# Fitting a helical minibinder to a Microvirgula secretion protein

The site on this secretion protein from Microvirgula posed a mixed chemical problem. Its strands and loops placed nonpolar side chains among acids, arginines and exposed backbone, so a binder had to cover greasy surface without stranding polar groups away from water.

The target sequence: MNTTPIDTVTPFLAAHGIIAGTACLGRSDVVIGRRICLPALVLVYRQEGGELIVCDLAAGVQGGAVRAFLQLVRMLAAGVPQLQRIRGLFLERASDPALSRARARLARILEVKGACWQPVAGDDWLVYTLPGKGPDQCR

The starting binder, 92 residues in length: MSEEEISERLRERLFEVLERMIRRLRRRRRRRSSASELELPLLPVIAFNLESMSLEDLRKRFAYFLRAILKFAENPEDLRELRRVRRELRRQ

Modelled complex:
């Protein structure tokens, strides 16, 4: 039995004019996810079932990456019914303190909205359940 | 050897090991559905954070990833290479 192909985020973004490219490990052809480049942010993601895994989040050429990411999350929550959660690592980068501060601010905002930290392999992942999208939402 | 050269060399060695491990995990995943939990903690950081990391950043992040990687690495050559990279990072 086929597990249904699960990347519903990438077609949704394409329908809204946001074209994702391929993200690979280093210089290899090992695909690790998809990359979108918006004026305010660069996002590398992959979808695993009902989870959007944020593989990397960086600022674009314009400011406002935190706001842009939150706007993107609202758009996905409204437009991708299969998507239930966002999960990400918000790693410190000493060589880019402004990015590190933006990631920390985003994490605090998501915590206020109900996100929680889940340890995986020695690093805490932030897990945010999208509004109105829980495992037993239909009940 | 300059810090930049050391960092680049260590990143290359790490990427080679991780590529092999991810390919093995994906082969197992196709037979079983459970391998994704092991792969996911590795991918978001490795592809983008390591390429621009200073030696100090690499040293800090490598220790976190090494704990996870060593727990699940089964190939003796990979384990040996990871231990060599760890040892060299500690000397720096």
């Amino acid at each position: 039995m086929n597990t249904t192909p699960i990347d519903t985020v990438t077609p949704f973004l394409a329908a809204h004019g946001i074209i994702a490219g391929t993200a690979c490990l280093g210089r290899s052809d090992v695909v690790i996810g998809r990359r979108i480049c918006l004026p305010a942010l660069v996002l590398v993601y992959r979808q695993e079932g009902g989870e959007l895994i944020v593989c990397d989040l960086a600022a674009g050429v314009q400011g406002g990456a935190v706001r842009a990411f939150l706007q993107l999350v609202r758009m996905l929550a409204a437009g991708v019914p299969q998507l239930q959660r966002i999960r990400g690592l918000f790693l410190e980068r000493a060589s880019d303190p402004a990015l590190s501060r933006a990631r920390a601010r985003l994490a605090r905002i998501l915590e206020v909205k109900g996100a929680c930290w889940q340890p995986v392999a020695g690093d805490d992942w932030l897990v945010y359940t999208l509004p109105g999208k829980g495992p037993d939402q239909c009940r | 050897m300059s810090e930049e050269e050391i960092s680049e060399r260590l990143r290359e060695r790490l990427f080679e090991v991780l590529e092999r491990m991810i390919r093995r995990l994906r082969r197992r995943r196709r037979r079983r559905s459970s391998a994704s939990e092991l792969e996911l903690p590795l991918l978001p950081v490795i592809a983008f954070n390591l390429e621009s990391m200073s030696l100090e950043d690499l040293r800090k992040r490598f220790a976190y990833f090494l704990r996870a990687i060593l727990k699940f690495a089964e190939n003796p050559e990979d384990l040996r290479e990871l231990r060599r990279v760890r040892r060299e990072l500690r000397r720096q």

All structures and changes in binding described here were predicted, not measured.

At the start, binder helix 1 lay along the target loop from L25 to V31, helix 2 set F48 against the target's strands, and helix 3 reached target L91, A94 and D123. Each trial applied one or two substitutions to the running best and was judged against it.

## The polar rim

Trial 1 combined E51D and D57N, and the computed result was far weaker binding. Binder D57 had hydrogen-bonded to the backbone of target A94 and S95, whereas binder E51 had only grazed target G26. The variant could not be placed reliably on the target. Removing a charge that suited backbone amides may have been costly, but the shortening at position 51 could also have contributed.

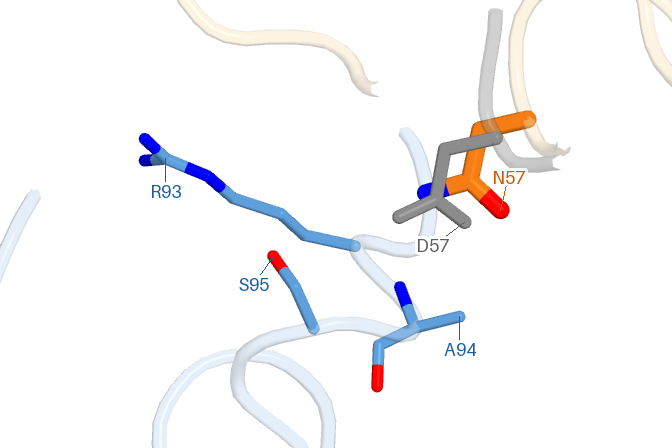
Binder D57N, with the old side chain in gray, the new one in orange, and target R93, A94 and S95 in blue. Dashes in these pictures mark polar contacts in a single prediction; a bond that most other predictions lack is treated as absent in the text.

Trial 2, E19Q with L43N, was classed by prediction as strongly affinity-reducing. Binder E19 had rested against target S28 and V30, near the like charge of target D29, while binder L43 had no persistent partner. No dependable complex emerged. Neutralizing the glutamate might have eased repulsion, but asparagine is a poorer helix former than leucine and may have unsettled the binder's fold.

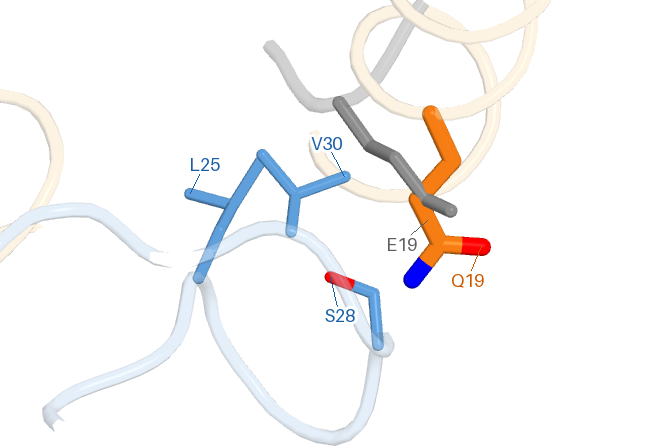
Binder E19Q beside target L25, S28 and V30.

In trial 3, R61L pushed predicted binding sharply downward. Binder R61 had formed a salt bridge with target D123, and with leucine there the binding mode became uncertain. A purely nonpolar side chain probably suited these polar surroundings badly. The starting design remained the running best.

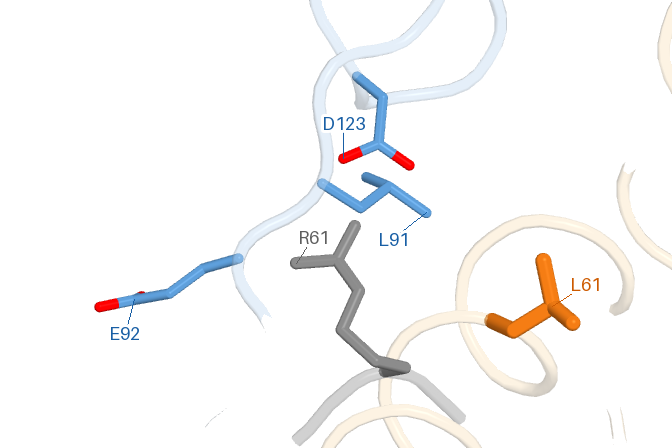
Binder R61L near target L91, E92 and D123, with the variant laid onto the earlier design's pose.

## The strand face and the loop around target R93

For P44A, in trial 4, the computation gave tighter binding. Binder P44 had made no lasting contact, whereas alanine settled against target I32. Elsewhere, binder F15, E19 and L38 gained contacts with target G26, L25 and V120, respectively, and E19 left the vicinity of target S28 and D29. Proline lacks the amide hydrogen that a helix uses, so its removal plausibly let helix 2 seat better. P44A was carried forward.

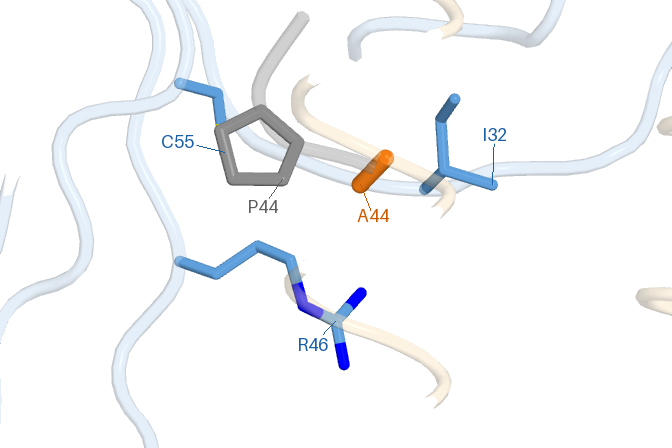
Binder P44A near target I32, R46 and C55, with the old binder laid onto the new pose.

Trial 5 placed D57Y in the strongly affinity-reducing class of predictions. The binder's aspartate had leaned on target R93 and hydrogen-bonded to the A94 and S95 backbone and the S95 side chain. Tyrosine exchanged all of this for packing against target E92, and salt bridges from binder E12 and E51 to target R27 and R35 also disappeared. The ring apparently could not replace a compact hydrogen-bond acceptor, and it was discarded.

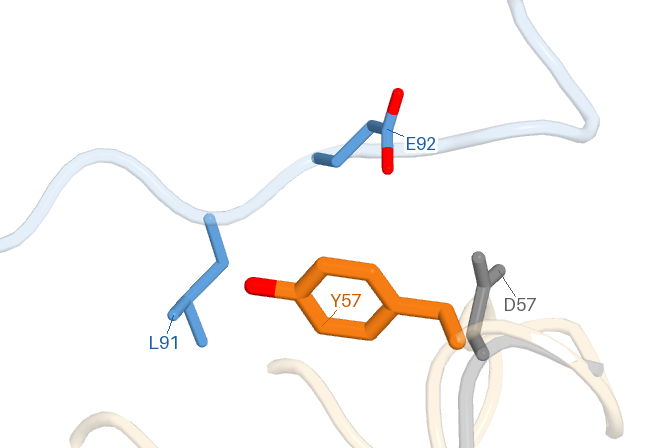
Binder D57Y near target L91 and E92, with the old binder superimposed on the new pose.

In trial 6, L40R and D57Q together drove modelled binding far downward. Binder Q57 bonded to the backbone of target E92 instead of A94 and S95. Binder position 40 left target R46 for target E48, and its new arginine also formed a salt bridge. The binder shifted, and its L38 lost target R87 and V120. This again suggested that the loop preferred aspartate, although L40R may have shared the blame. Neither was kept.

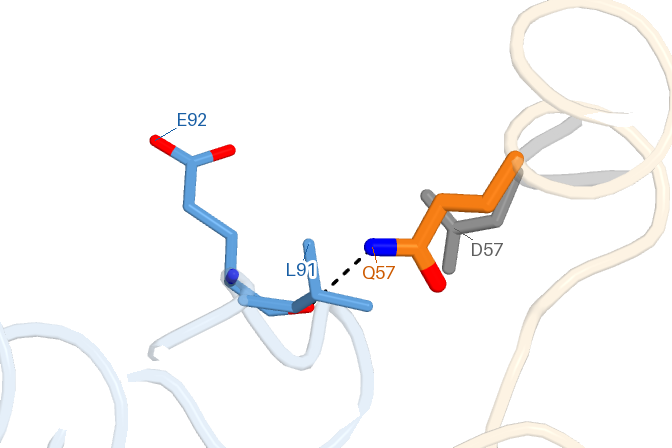
Binder D57Q near target L91 and E92, with the old binder laid onto the new pose.

## Helix 2 and its flanking helices

Computed binding for trial 7, L38R with Y64H, was essentially unaltered. Binder L38 had touched target R87 and V120, but arginine found no stable partner, perhaps repelled by R87. Binder H64 hydrogen-bonded to target D123, against which the tyrosine had simply rested. Gains and losses may have cancelled, and the running best stood.

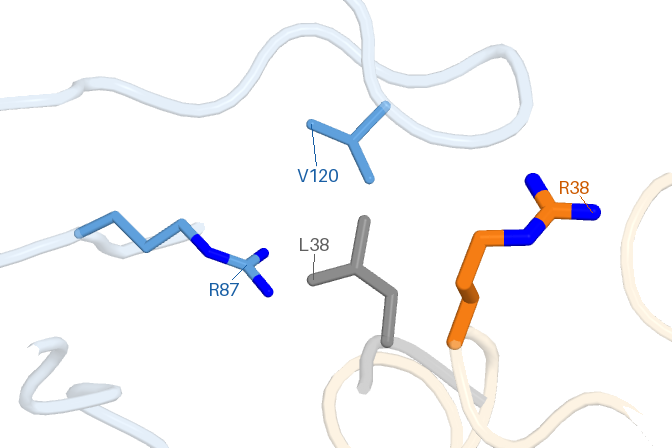
Binder L38R beside target R87 and V120.

The trial 8 mutant, F15Y with A44R, was predicted to be severely affinity-reducing. Binder F15 had covered target L25 and G26, and binder A44 had met target I32. The variant had no trustworthy placement. A long cation near target R46 could have brought crowding and repulsion, although the added hydroxyl at position 15 could not be excluded as a cause. Both were dropped.

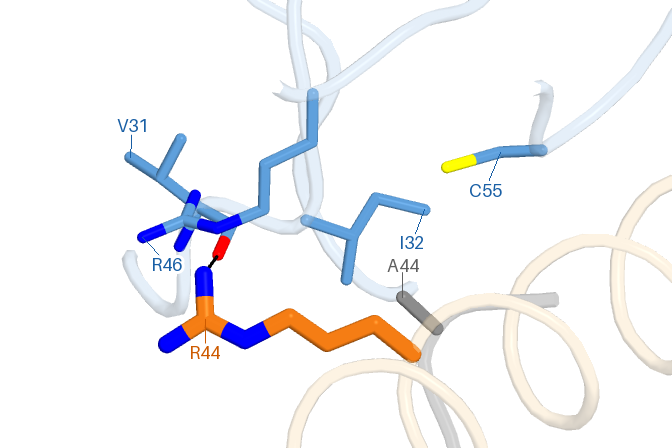
Binder A44R among target V31, I32, R46 and C55.

In trial 9, S7A and E37R moved predicted binding upward. Neither binder position touched the target consistently before or after, so the contacts did not explain the gain. Alanine favors helices more than serine does, and the charge reversal altered the binder's electrostatics, but either explanation was conjecture. Both substitutions joined the running best.

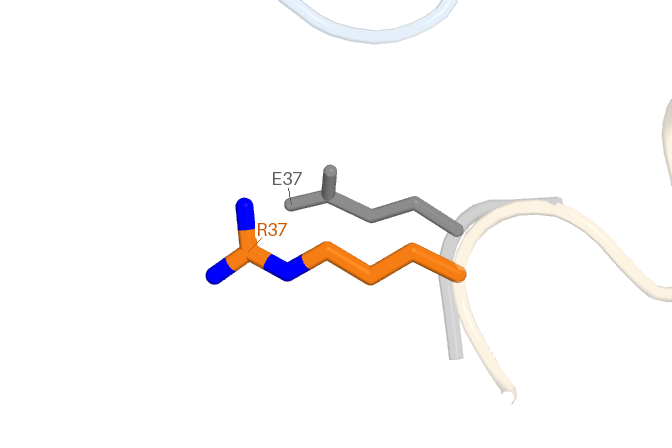
Binder E37R, with no target residue close enough to be drawn.

## The target's backbone and charged side chains

Trial 10 introduced R61N, for which tighter binding was computed. The binder gave up its salt bridge to target D123, and asparagine hydrogen-bonded to the backbone of target E92. Binder V45 gained target L91, and binder N49 and S52 gained hydrogen bonds to target R103 and R93, although some helix 2 packing lapsed. Read alongside R61L, this suggested that position 61 needed hydrogen-bonding ability more than positive charge. R61N was retained.

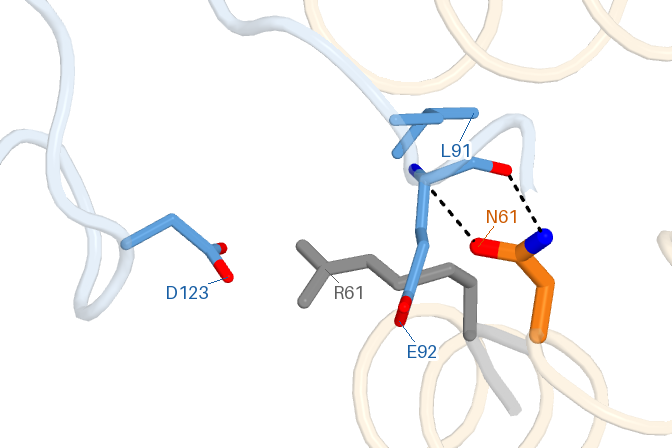
Binder R61N beside target L91, E92 and D123.

In trial 11, the prediction classed P41T as roughly affinity-neutral. Binder P41 had lain against target E48, I53 and W125. Threonine kept I53 and hydrogen-bonded to E48 but lost W125, while binder R29 lost its salt bridge to the same glutamate. One polar interaction seemed to have been traded for another, and the proline stayed.

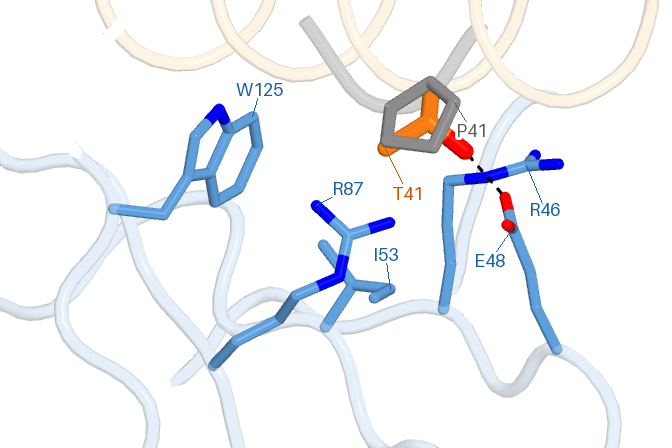
Binder P41T among target R46, E48, I53, R87 and W125.

Trial 12 paired L38E with N49Q and pushed expected binding upward. Binder L38 had by then touched only target A121; glutamate kept that contact, added target V120 and formed a salt bridge with target R87. Binder N49 had hydrogen-bonded to target R103 and the C55 backbone. Glutamine, longer by a methylene, gave up R103 but bonded to the backbone of target C55, L89 and L91.

Both the complementary charge and the longer reach made chemical sense, but the trial could not divide the credit. The pair entered the running best.

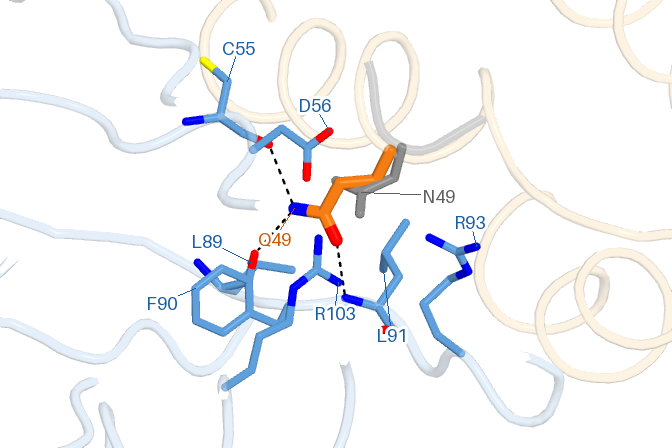
Binder N49Q among target C55, D56, L89, F90, L91, R93 and R103.

## The nonpolar patches around target I32, L91 and W125

For A44V with V45L, in trial 13, the computation returned weaker binding. Binder A44 had only brushed the target, whereas valine pressed on target I32 and R46. Leucine at binder position 45 kept target C55, L89 and W125 and added L91. Yet binder E8, E19 and I22 lost target R27, V30 and I32, respectively. Extra bulk beneath helix 2 may have disturbed the seating of helix 1, and the pair was set aside.

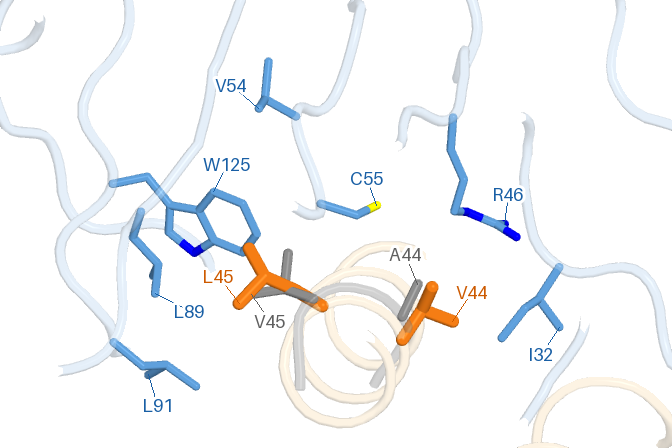
Binder V45L and A44V among target I32, R46, V54, C55, L89, L91 and W125.

Trial 14 repeated P41T on the newer running best, and its predicted class was again about neutral. This time threonine exchanged the proline's contact with target E48 for packing against target I53 and W125, without the earlier hydrogen bond. Binder L42 lost W125. The position seemed to tolerate either residue, and proline was kept.

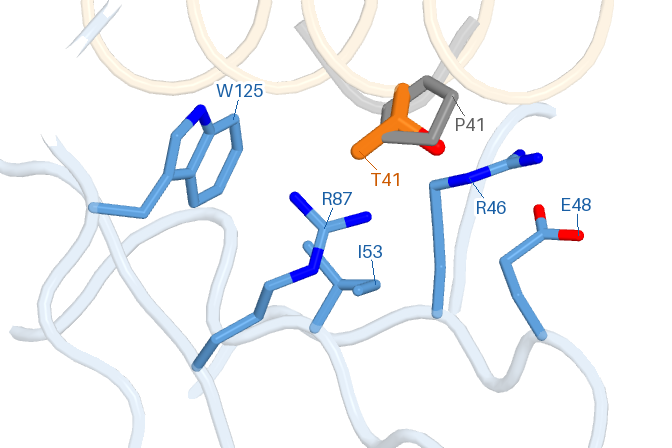
Binder P41T beside target R46, E48, I53, R87 and W125.

In trial 15, I22V and M53F moved modelled binding basically nowhere. Binder position 22 switched from target I32 to L25, while binder F53 lay against target L91 and R93 just as methionine had. Swapping one nonpolar contact for a similar one apparently offered little, and neither substitution was adopted.

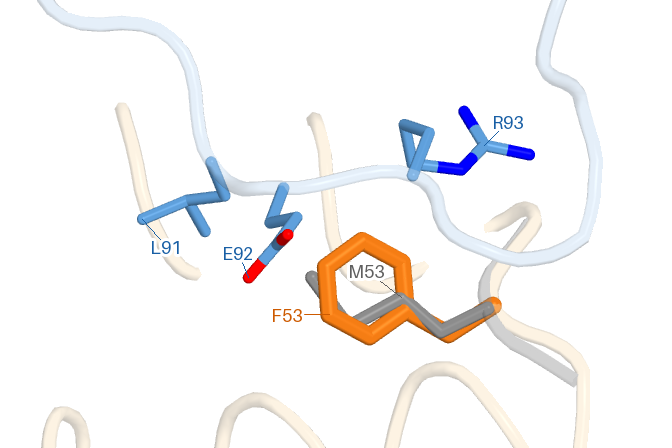
Binder M53F beside target L91, E92 and R93.

Trial 16 made Y64F, and computed binding stayed about the same. Binder Y64 had contacted target L91 and D123 and hydrogen-bonded to the latter. Phenylalanine lost that bond, kept the packing and added target L89. The hydroxyl thus appeared dispensable, but its removal brought no clear advantage, and tyrosine remained.

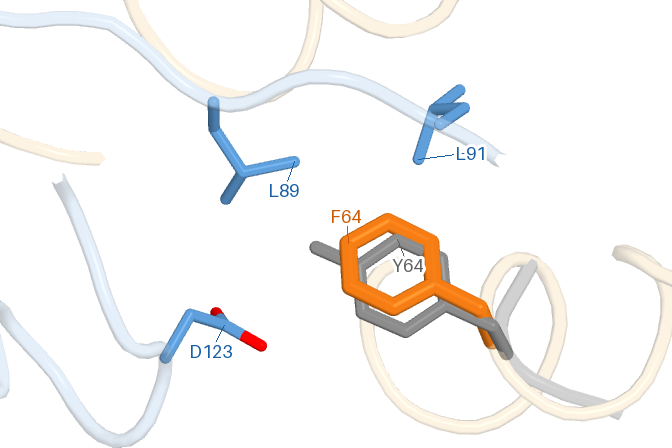
Binder Y64F beside target L89, L91 and D123.

## The interface as a whole

The overall best was the design from trial 12, carrying S7A, E37R, L38E, P44A, N49Q and R61N. It was predicted to bind far better than the start, with a confidently modelled interface.

Its sequence: MSEEEIAERLRERLFEVLERMIRRLRRRRRRRSSASREELPLLAVIAFQLESMSLEDLRKNFAYFLRAILKFAENPEDLRELRRVRRELRRQ

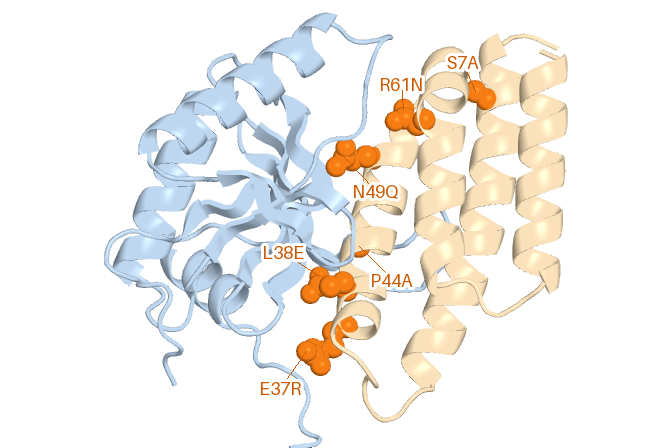
The final complex, with the target in pale blue, the binder in pale orange and the side chains that differ from the start as orange spheres.

The predictions favored a nonpolar center bordered by side chains that hydrogen-bonded to the target's backbone. Binder F48 covered target A23, I32 and V44, binder V45 met target C55, L89 and W125, and binder F15 lay on target L25. Binder M53, Y64 and F65 gathered around target L91, with either tyrosine or phenylalanine serving at 64. The favored backbone partners were aspartate at binder position 57, asparagine at 61 and glutamine at 49, the last tested only alongside E38. At the rim, binder E8, E12, E38 and E51 paired with target arginines, while binder R23 and K71 met target D29 and D123.

The predictions also favored a small, helix-friendly alanine at binder position 44. They argued against proline there, against leucine at 61 and against replacing D57, most directly with tyrosine. More tentatively, since the evidence came from paired substitutions, they discouraged extra bulk at 44 and 45, even where it added local contacts.